The binder covers a surface of a DUF3471 domain-containing protein from Chryseobacterium that has two parts: a helical stretch rich in leucine and phenylalanine, and a neighbouring patch of strands and loops with many polar side chains.

Target sequence: MKNKLKPFTLLFLLASFFNLQSCDQMIDEIHKNKEEQNYVSPYRGKYTGTYTGDSTGELIINVSEKGSIEITRTSLNFSESYYTGFINASLNTTNKAPSGFMLIGNLNSKMGTWEMGSSKGNWTVKKN

Starting binder, a 63-residue minibinder with three helices: HSLAEMILEMFRGRSEEEVEEIMNELIAAFLKKYGQTKKSRKLLDDFLDIIRDAYDKWLEEQQ

Modelled complex:
Amino acid sequence: MKNKLKPFTLLFLLASFFNLQSCDQMIDEIHKNKEEQNYVSPYRGKYTGTYTGDSTGELIINVSEKGSIEITRTSLNFSESYYTGFINASLNTTNKAPSGFMLIGNLNSKMGTWEMGSSKGNWTVKKN
Amino acid sequence: HSLAEMILEMFRGRSEEEVEEIMNELIAAFLKKYGQTKKSRKLLDDFLDIIRDAYDKWLEEQQ
Repeated sequence: MKNKLKPFTLLFLLASFFNLQSCDQMIDEIHKNKEEQNYVSPYRGKYTGTYTGDSTGELIINVSEKGSIEITRTSLNFSESYYTGFINASLNTTNKAPSGFMLIGNLNSKMGTWEMGSSKGNWTVKKN
Repeated sequence: HSLAEMILEMFRGRSEEEVEEIMNELIAAFLKKYGQTKKSRKLLDDFLDIIRDAYDKWLEEQQ
């Protein structure tokens, strides 16, 4: 068995954390830490490139100073975005676009795979 | 207790793989609760700092 949390344990931890905090309390506590933080992500910036495979299109990845990420894919008549974030270079695979599109990989190699339901392929980007 | 201390408590007694899983799920749950707007993204940036602070403290405890 891999050293991963069981789904019910994880759900309980998250529910306890978010249910014990009102929205206002959490927002207030988050804002209190704002001026005290010095971290700037080494991955900050804009990345552009493509995805290929079962579908093809263009990618834009925007990484904030703190590591939040906006991923945008564009094809001929379609564009969608989703947010994620990361503590290190690896893309978070627990969030995805409304279509189910998500990138798997990291921003050191600037490449990886993508999935959207049963569709899959590869992606590459360059940091601009 | 601060948010960073609450998150640190979620990490205690767990493997690094489990801690990474918790951090990823915290980010996903945040986005689900607060949505994907410019305001919530700015707030997510501040939340990431708090998660990072907890993670750094947890790493110190592992030495």

Structures and outcomes alike come from computation, and none is measured in an experiment. Each variant is built on and compared with the reference, the best design so far, which is initially the starting binder. Mutations are always in the binder.

With E to W at position 25 and L to W at position 26, predicted affinity is lower. Both sit in the second helix. Binder W25 reaches target L10, but W26 lies against target L13 and F17, giving up the leucine's contacts with L14 and F18. The large indole may fit poorly there, though the two mutations cannot be separated.

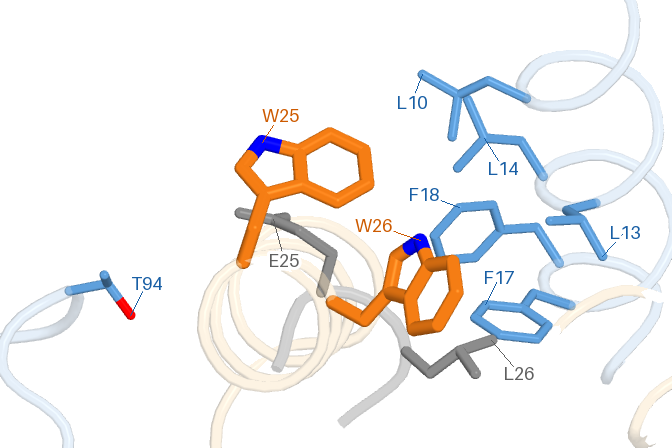
E to W at 25 and L to W at 26 near target L10, L13, L14, F17 and F18, with old side chains gray, new ones orange and target residues blue. Here and below, any dashes link polar atoms that lie close in one sampled model; the text follows the consensus of the predictions, so the two can differ.

Changing L to F at position 26 and A to G at position 29 leaves the ranking about the same, so the reference stays. The phenylalanine keeps target L14 and F18 and adds F17, while the glycine nearly loses touch with F18. Position 26 seems to accept a ring that preserves the leucine's partners.

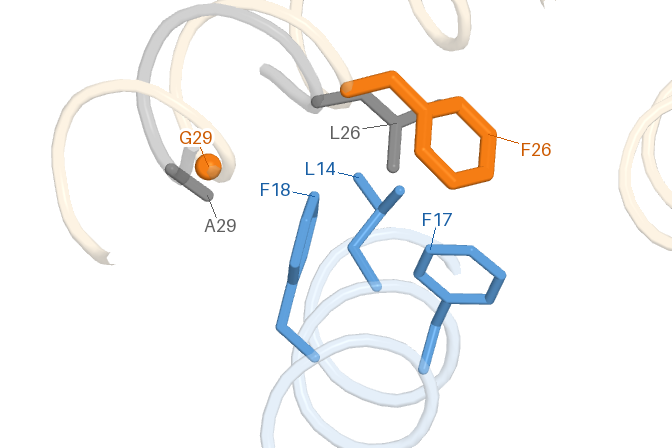
L to F at 26 and A to G at 29, with target L14, F17 and F18.

Predicted affinity is essentially unchanged by E to R at position 18 with Y to L at position 55. Binder residue 18 goes from grazing target N3 to grazing K6 and L10, and residue 55 only brushes target I87 in either form. Such marginal contacts probably explain the tolerance, and neither mutation is kept.

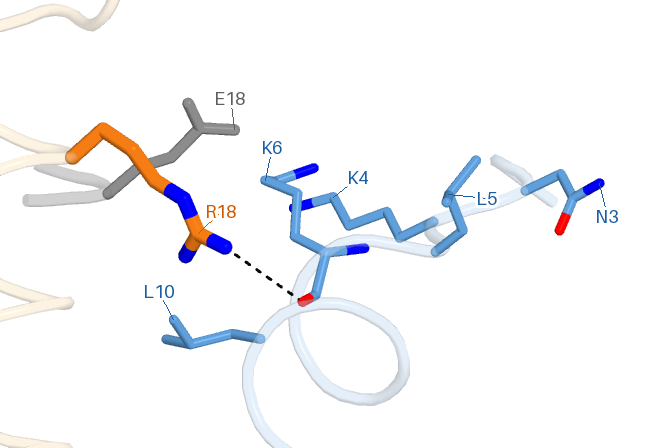
E to R at 18, with target N3, K6 and L10.

The variant with I to H at position 22 and I to Q at position 27 is predicted to bind far worse. Binder H22 lets go of target L10, and Q27 trades close contact with target G85 for a hydrogen bond to the F86 backbone. That bond apparently cannot repay the loss of nonpolar side chains from the second helix.

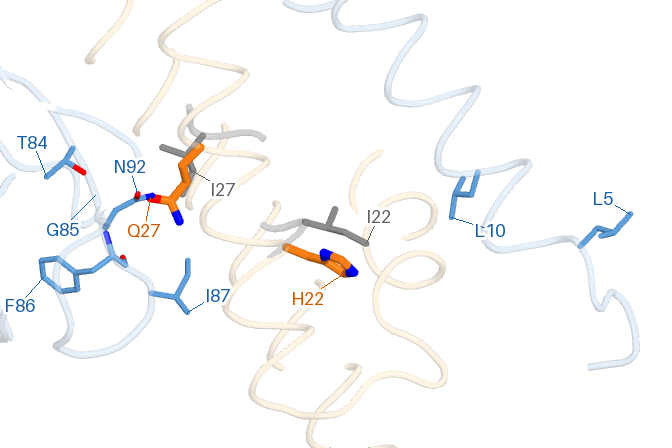
I to H at 22 and I to Q at 27, with target L10, G85 and F86.

Together, E to K at position 17, L to E at position 44 and Y to H at position 55 are expected to reduce affinity sharply. Neither K17 nor H55 of the binder holds a steady contact, and E44, in the third helix, lies against target S68 as the leucine did. The contacts explain little, although partly burying a charge at 44 could be costly.

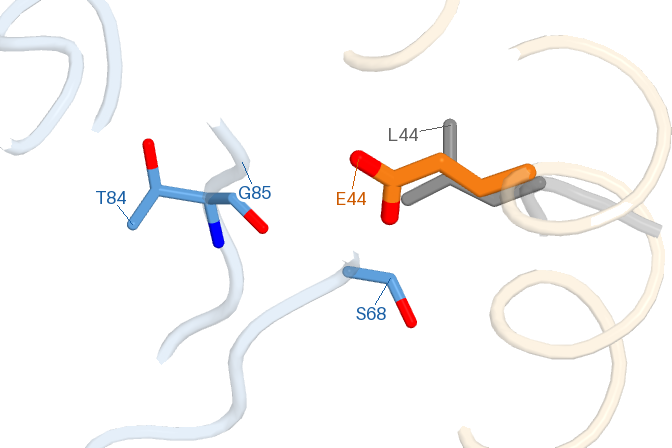
L to E at 44, with target S68, T84 and G85.

Combining L to Q at position 3, E to K at position 25 and Q to Y at position 36 gives a design that ranks much lower. Binder Q3 adds a hydrogen bond to target Q21 but puts a polar amide beside F17, and K25 loses faint contacts with target L14 and T94. In the loop after the second helix, Y36 still touches target Y83 but no longer hydrogen-bonds to its backbone, a plausible part of the cost.

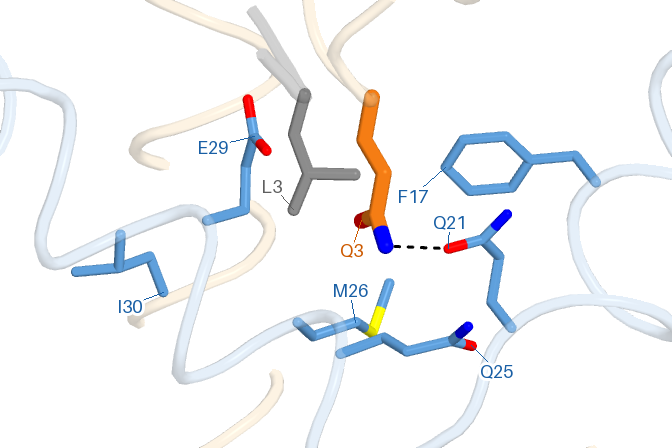
L to Q at 3, with target F17, Q21 and E29.

A to R at position 29 plus D to H at position 49 is predicted to bind worse. The arginine adds target L14 to the alanine's contact with F18, bringing a charge near nonpolar groups. The histidine hydrogen-bonds to target Q37 but gives up the aspartate's salt bridge with K66. Either change could be responsible.

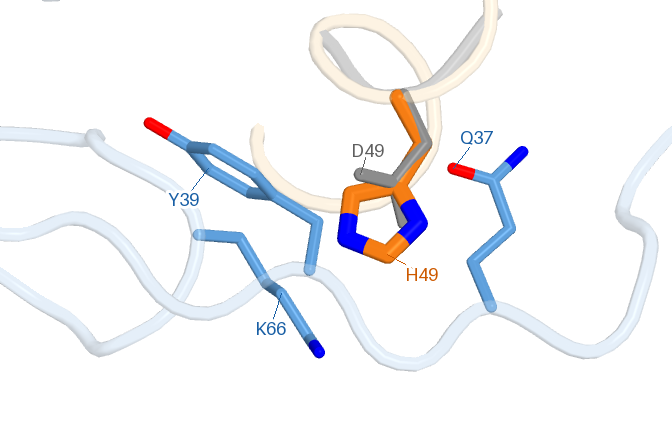
D to H at 49, with target Q37, Y39 and K66.

L to M at position 3 and Q to N at position 36 are together expected to enhance affinity, and this variant becomes the reference. In the first helix, the flexible methionine keeps target F17 and E29 and extends to I30 and N33. The shorter amide at 36 retains the hydrogen bond to the target's Y83 backbone and adds one to N95. Both mutations broaden the interface, so neither can take sole credit.

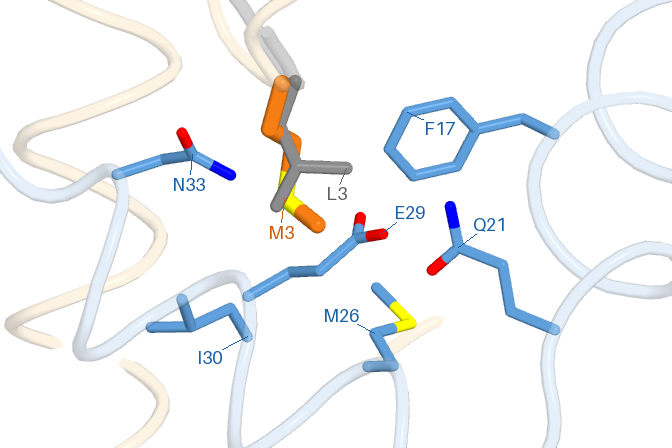
L to M at 3, with target F17, E29, I30 and N33.

Predicted affinity is far lower with M to G at position 10, A to Y at position 28 and K to I at position 38. Binder G10 loses target L13, and I38 loses the lysine's contact with target Y83, while Y28 settles against target T94. The lost packing probably outweighs that gain, and glycine may also loosen the first helix.

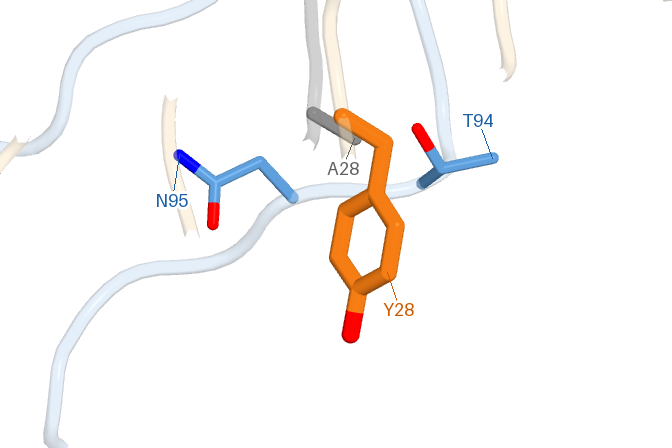
A to Y at 28, with target T94 and N95.

A variant carrying R to T at position 41, L to Y at position 48 and I to Y at position 51 ranks lower. All lie in the third helix. The threonine stays by target S68 but drops the arginine's contacts with N62 and Y83. Binder Y48 adds target K66 and a hydrogen bond to the F86 backbone, and Y51 presses on target I87. The rings may crowd this face, but the contacts identify no clear cause.

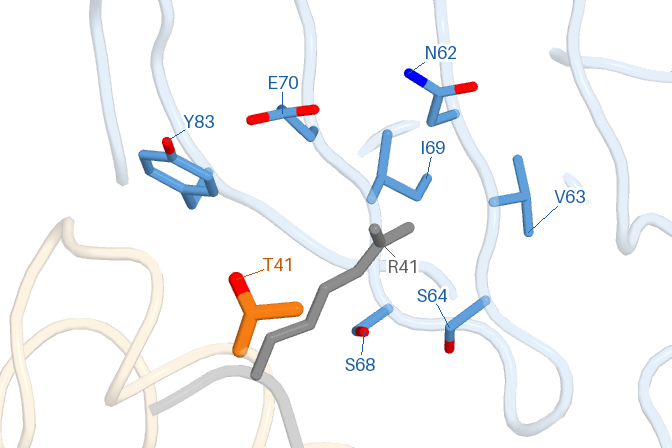
R to T at 41, with target N62, S68 and Y83.

With E to D at position 17, Y to F at position 34 and R to A at position 41, the design is predicted to bind better and becomes the reference. Binder D17 forms a salt bridge with target K2. Binder F34 gives up a hydrogen bond to the target's C23 backbone but stays against C23, M26 and I27, a nonpolar patch suited to a plain ring. The alanine keeps only target Y83, so the arginine's hydrogen bonds to N62 and S68 appear dispensable. Which mutation drives the gain is unresolved.

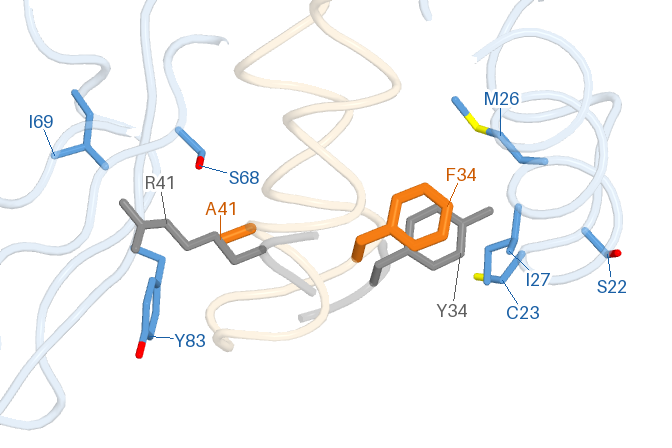
Y to F at 34 and R to A at 41, with target C23, M26, I27, S68 and Y83.

L to F at position 31 with D to G at position 46 makes no real difference to predicted affinity, and the reference stands. The ring at 31 meets target Y83 and T84 in place of N92 and T94, perhaps an even trade. The glycine loses the aspartate's contact with target K34, which seems to matter little.

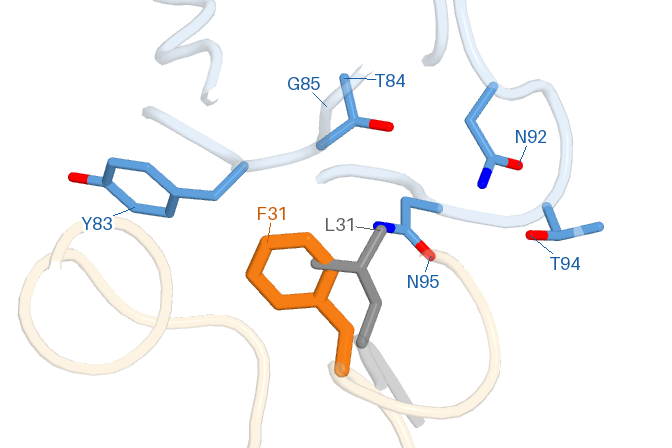
L to F at 31, with target Y83, T84, N92 and T94.

The pair R to H at position 14 and E to Q at position 20 ranks far lower. In the reference, the binder's loop residue R14 rests against target L5, and E20 hydrogen-bonds to target N88. The variant cannot be placed reliably on the target, so its contacts and the cause of the drop are unknown.

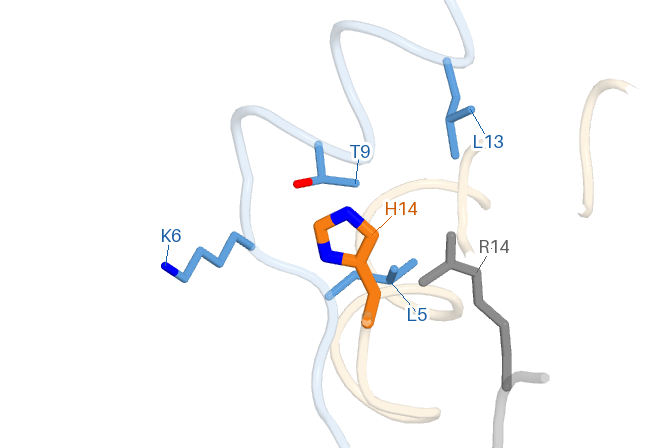
R to H at 14, laid onto the reference's pose, with target L5, K6, T9 and L13.

M to W at position 10, A to M at position 29 and F to V at position 47 are jointly expected to reduce affinity. Binder W10 gains target L14, and M29 gains L14 and A15. However, binder F47 spans target F17, F18, M26 and I30, and valine reaches only I30. A gap in this hydrophobic cluster is a likely cost.

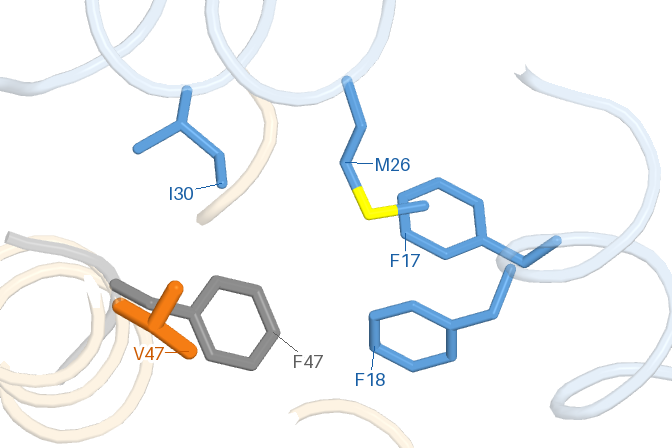
F to V at 47, with target F17, F18, M26 and I30.

Predicted affinity is much lower after F to Y at position 34 and N to Q at position 36, both returns to the starting residue. The tyrosine regains its hydrogen bond to the target's C23 backbone. The glutamine holds target Y83 but loses the asparagine's contacts with Y82 and N95 and its bond to the K96 backbone. At least one of the binder's F34 and N36 therefore matters, plausibly N36 with its wider network.

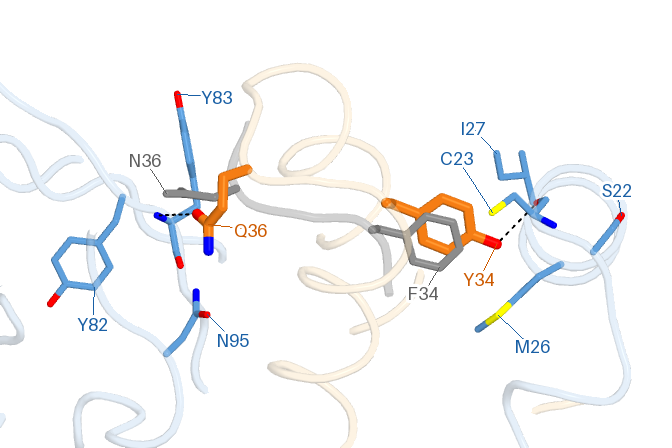
F to Y at 34 and N to Q at 36, with target C23, M26, Y82, Y83 and N95.

Introducing M to F at position 23 and N to H at position 36 yields a lower ranking. Binder F23 adds target F86 to its contact with I87. The histidine keeps the bond to the target's Y83 backbone and touches N95, but loses Y82 and the K96 bond. This again suggests that the compact asparagine suits the loop best.

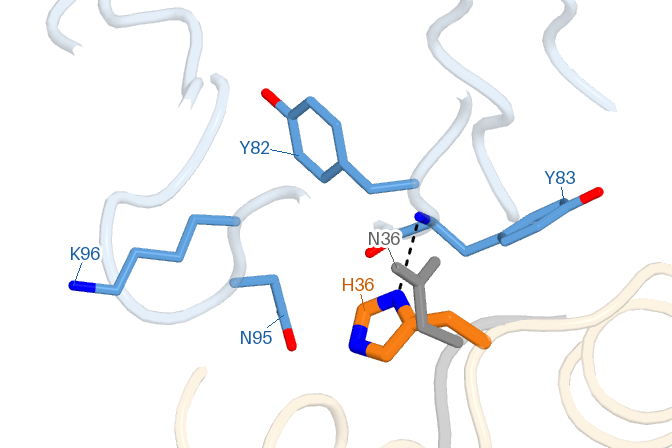
N to H at 36, with target Y82, Y83, N95 and K96.

With R to I at position 14 and D to E at position 45, predicted affinity holds about level, and neither mutation is carried forward. The isoleucine loses target L5, so the arginine's contact appears unnecessary. The longer acid keeps a hydrogen bond to target S64 and stays near K66 and S68, though it no longer bonds to S68.

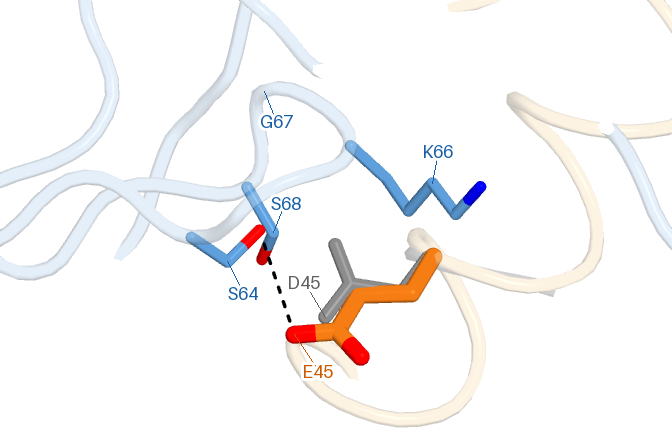
D to E at 45, with target S64, K66 and S68.

E to P at position 20, L to K at position 44 and L to M at position 48 give a design predicted to bind far worse. No dependable binding arrangement emerges. In the reference, these positions meet target N88, S68, and K66 with G67, respectively. Proline may distort the second helix and removes the group that bonds to N88, while lysine again puts a charge at 44, but neither explanation is isolated.

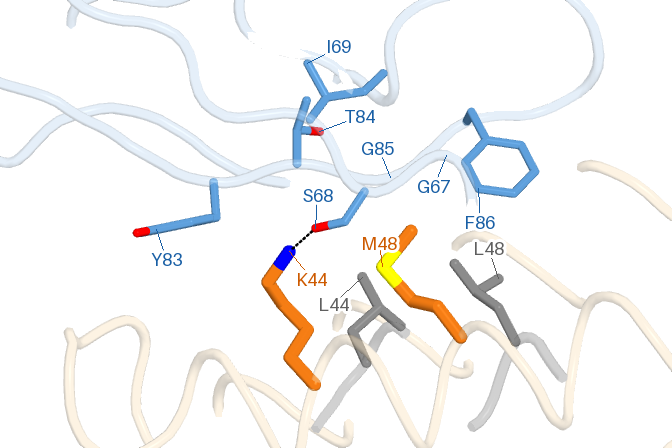
L to K at 44 and L to M at 48, with target G67, S68, G85 and F86.

The best design overall carries L to M at position 3, E to D at position 17, Y to F at position 34, Q to N at position 36 and R to A at position 41. It ranks far higher than the starting binder, and its interface is predicted with confidence.

Final sequence: HSMAEMILEMFRGRSEDEVEEIMNELIAAFLKKFGNTKKSAKLLDDFLDIIRDAYDKWLEEQQ

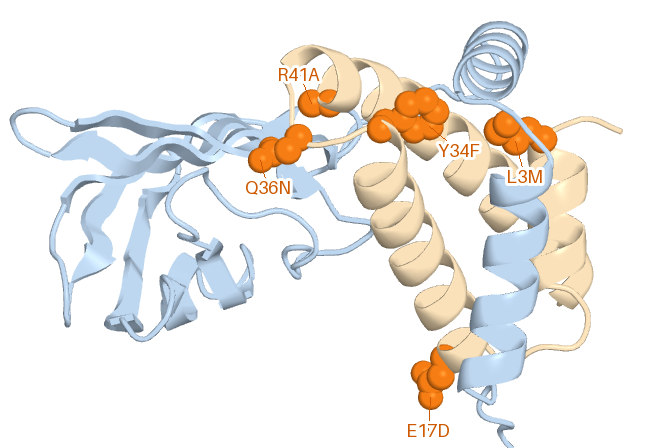
The whole final complex, with the target pale blue, the binder pale orange and side chains that differ from the start as orange spheres.

Against this target, the predictions favor hydrophobic side chains over the helical surface. Binder M3, M6, I7 and M10 gather around target F17, while F30 covers F18, F34 meets C23, M26 and I27, and the large ring of F47 spans the cluster. Position 26 takes leucine or phenylalanine, and isoleucines at 22 and 27 suit target L10 and the F86 to I87 loop.

Around the strands and loops, the predictions favor well-placed polar groups: asparagine at 36 for the target's Y83 and K96 backbone, an acid at 45 for S64, aspartate at 49 for K66, glutamate at 20 for N88 and, less certainly, aspartate at 17 for K2. Alanine suffices at 41.

Lower-ranking designs suggest avoiding a charge at 44, polar residues at 3, 22 or 27, tryptophan at 26, a small side chain at 47, long ones at 29 and anything larger than asparagine at 36. Each of these comes with other mutations, so the individual preferences remain inferences.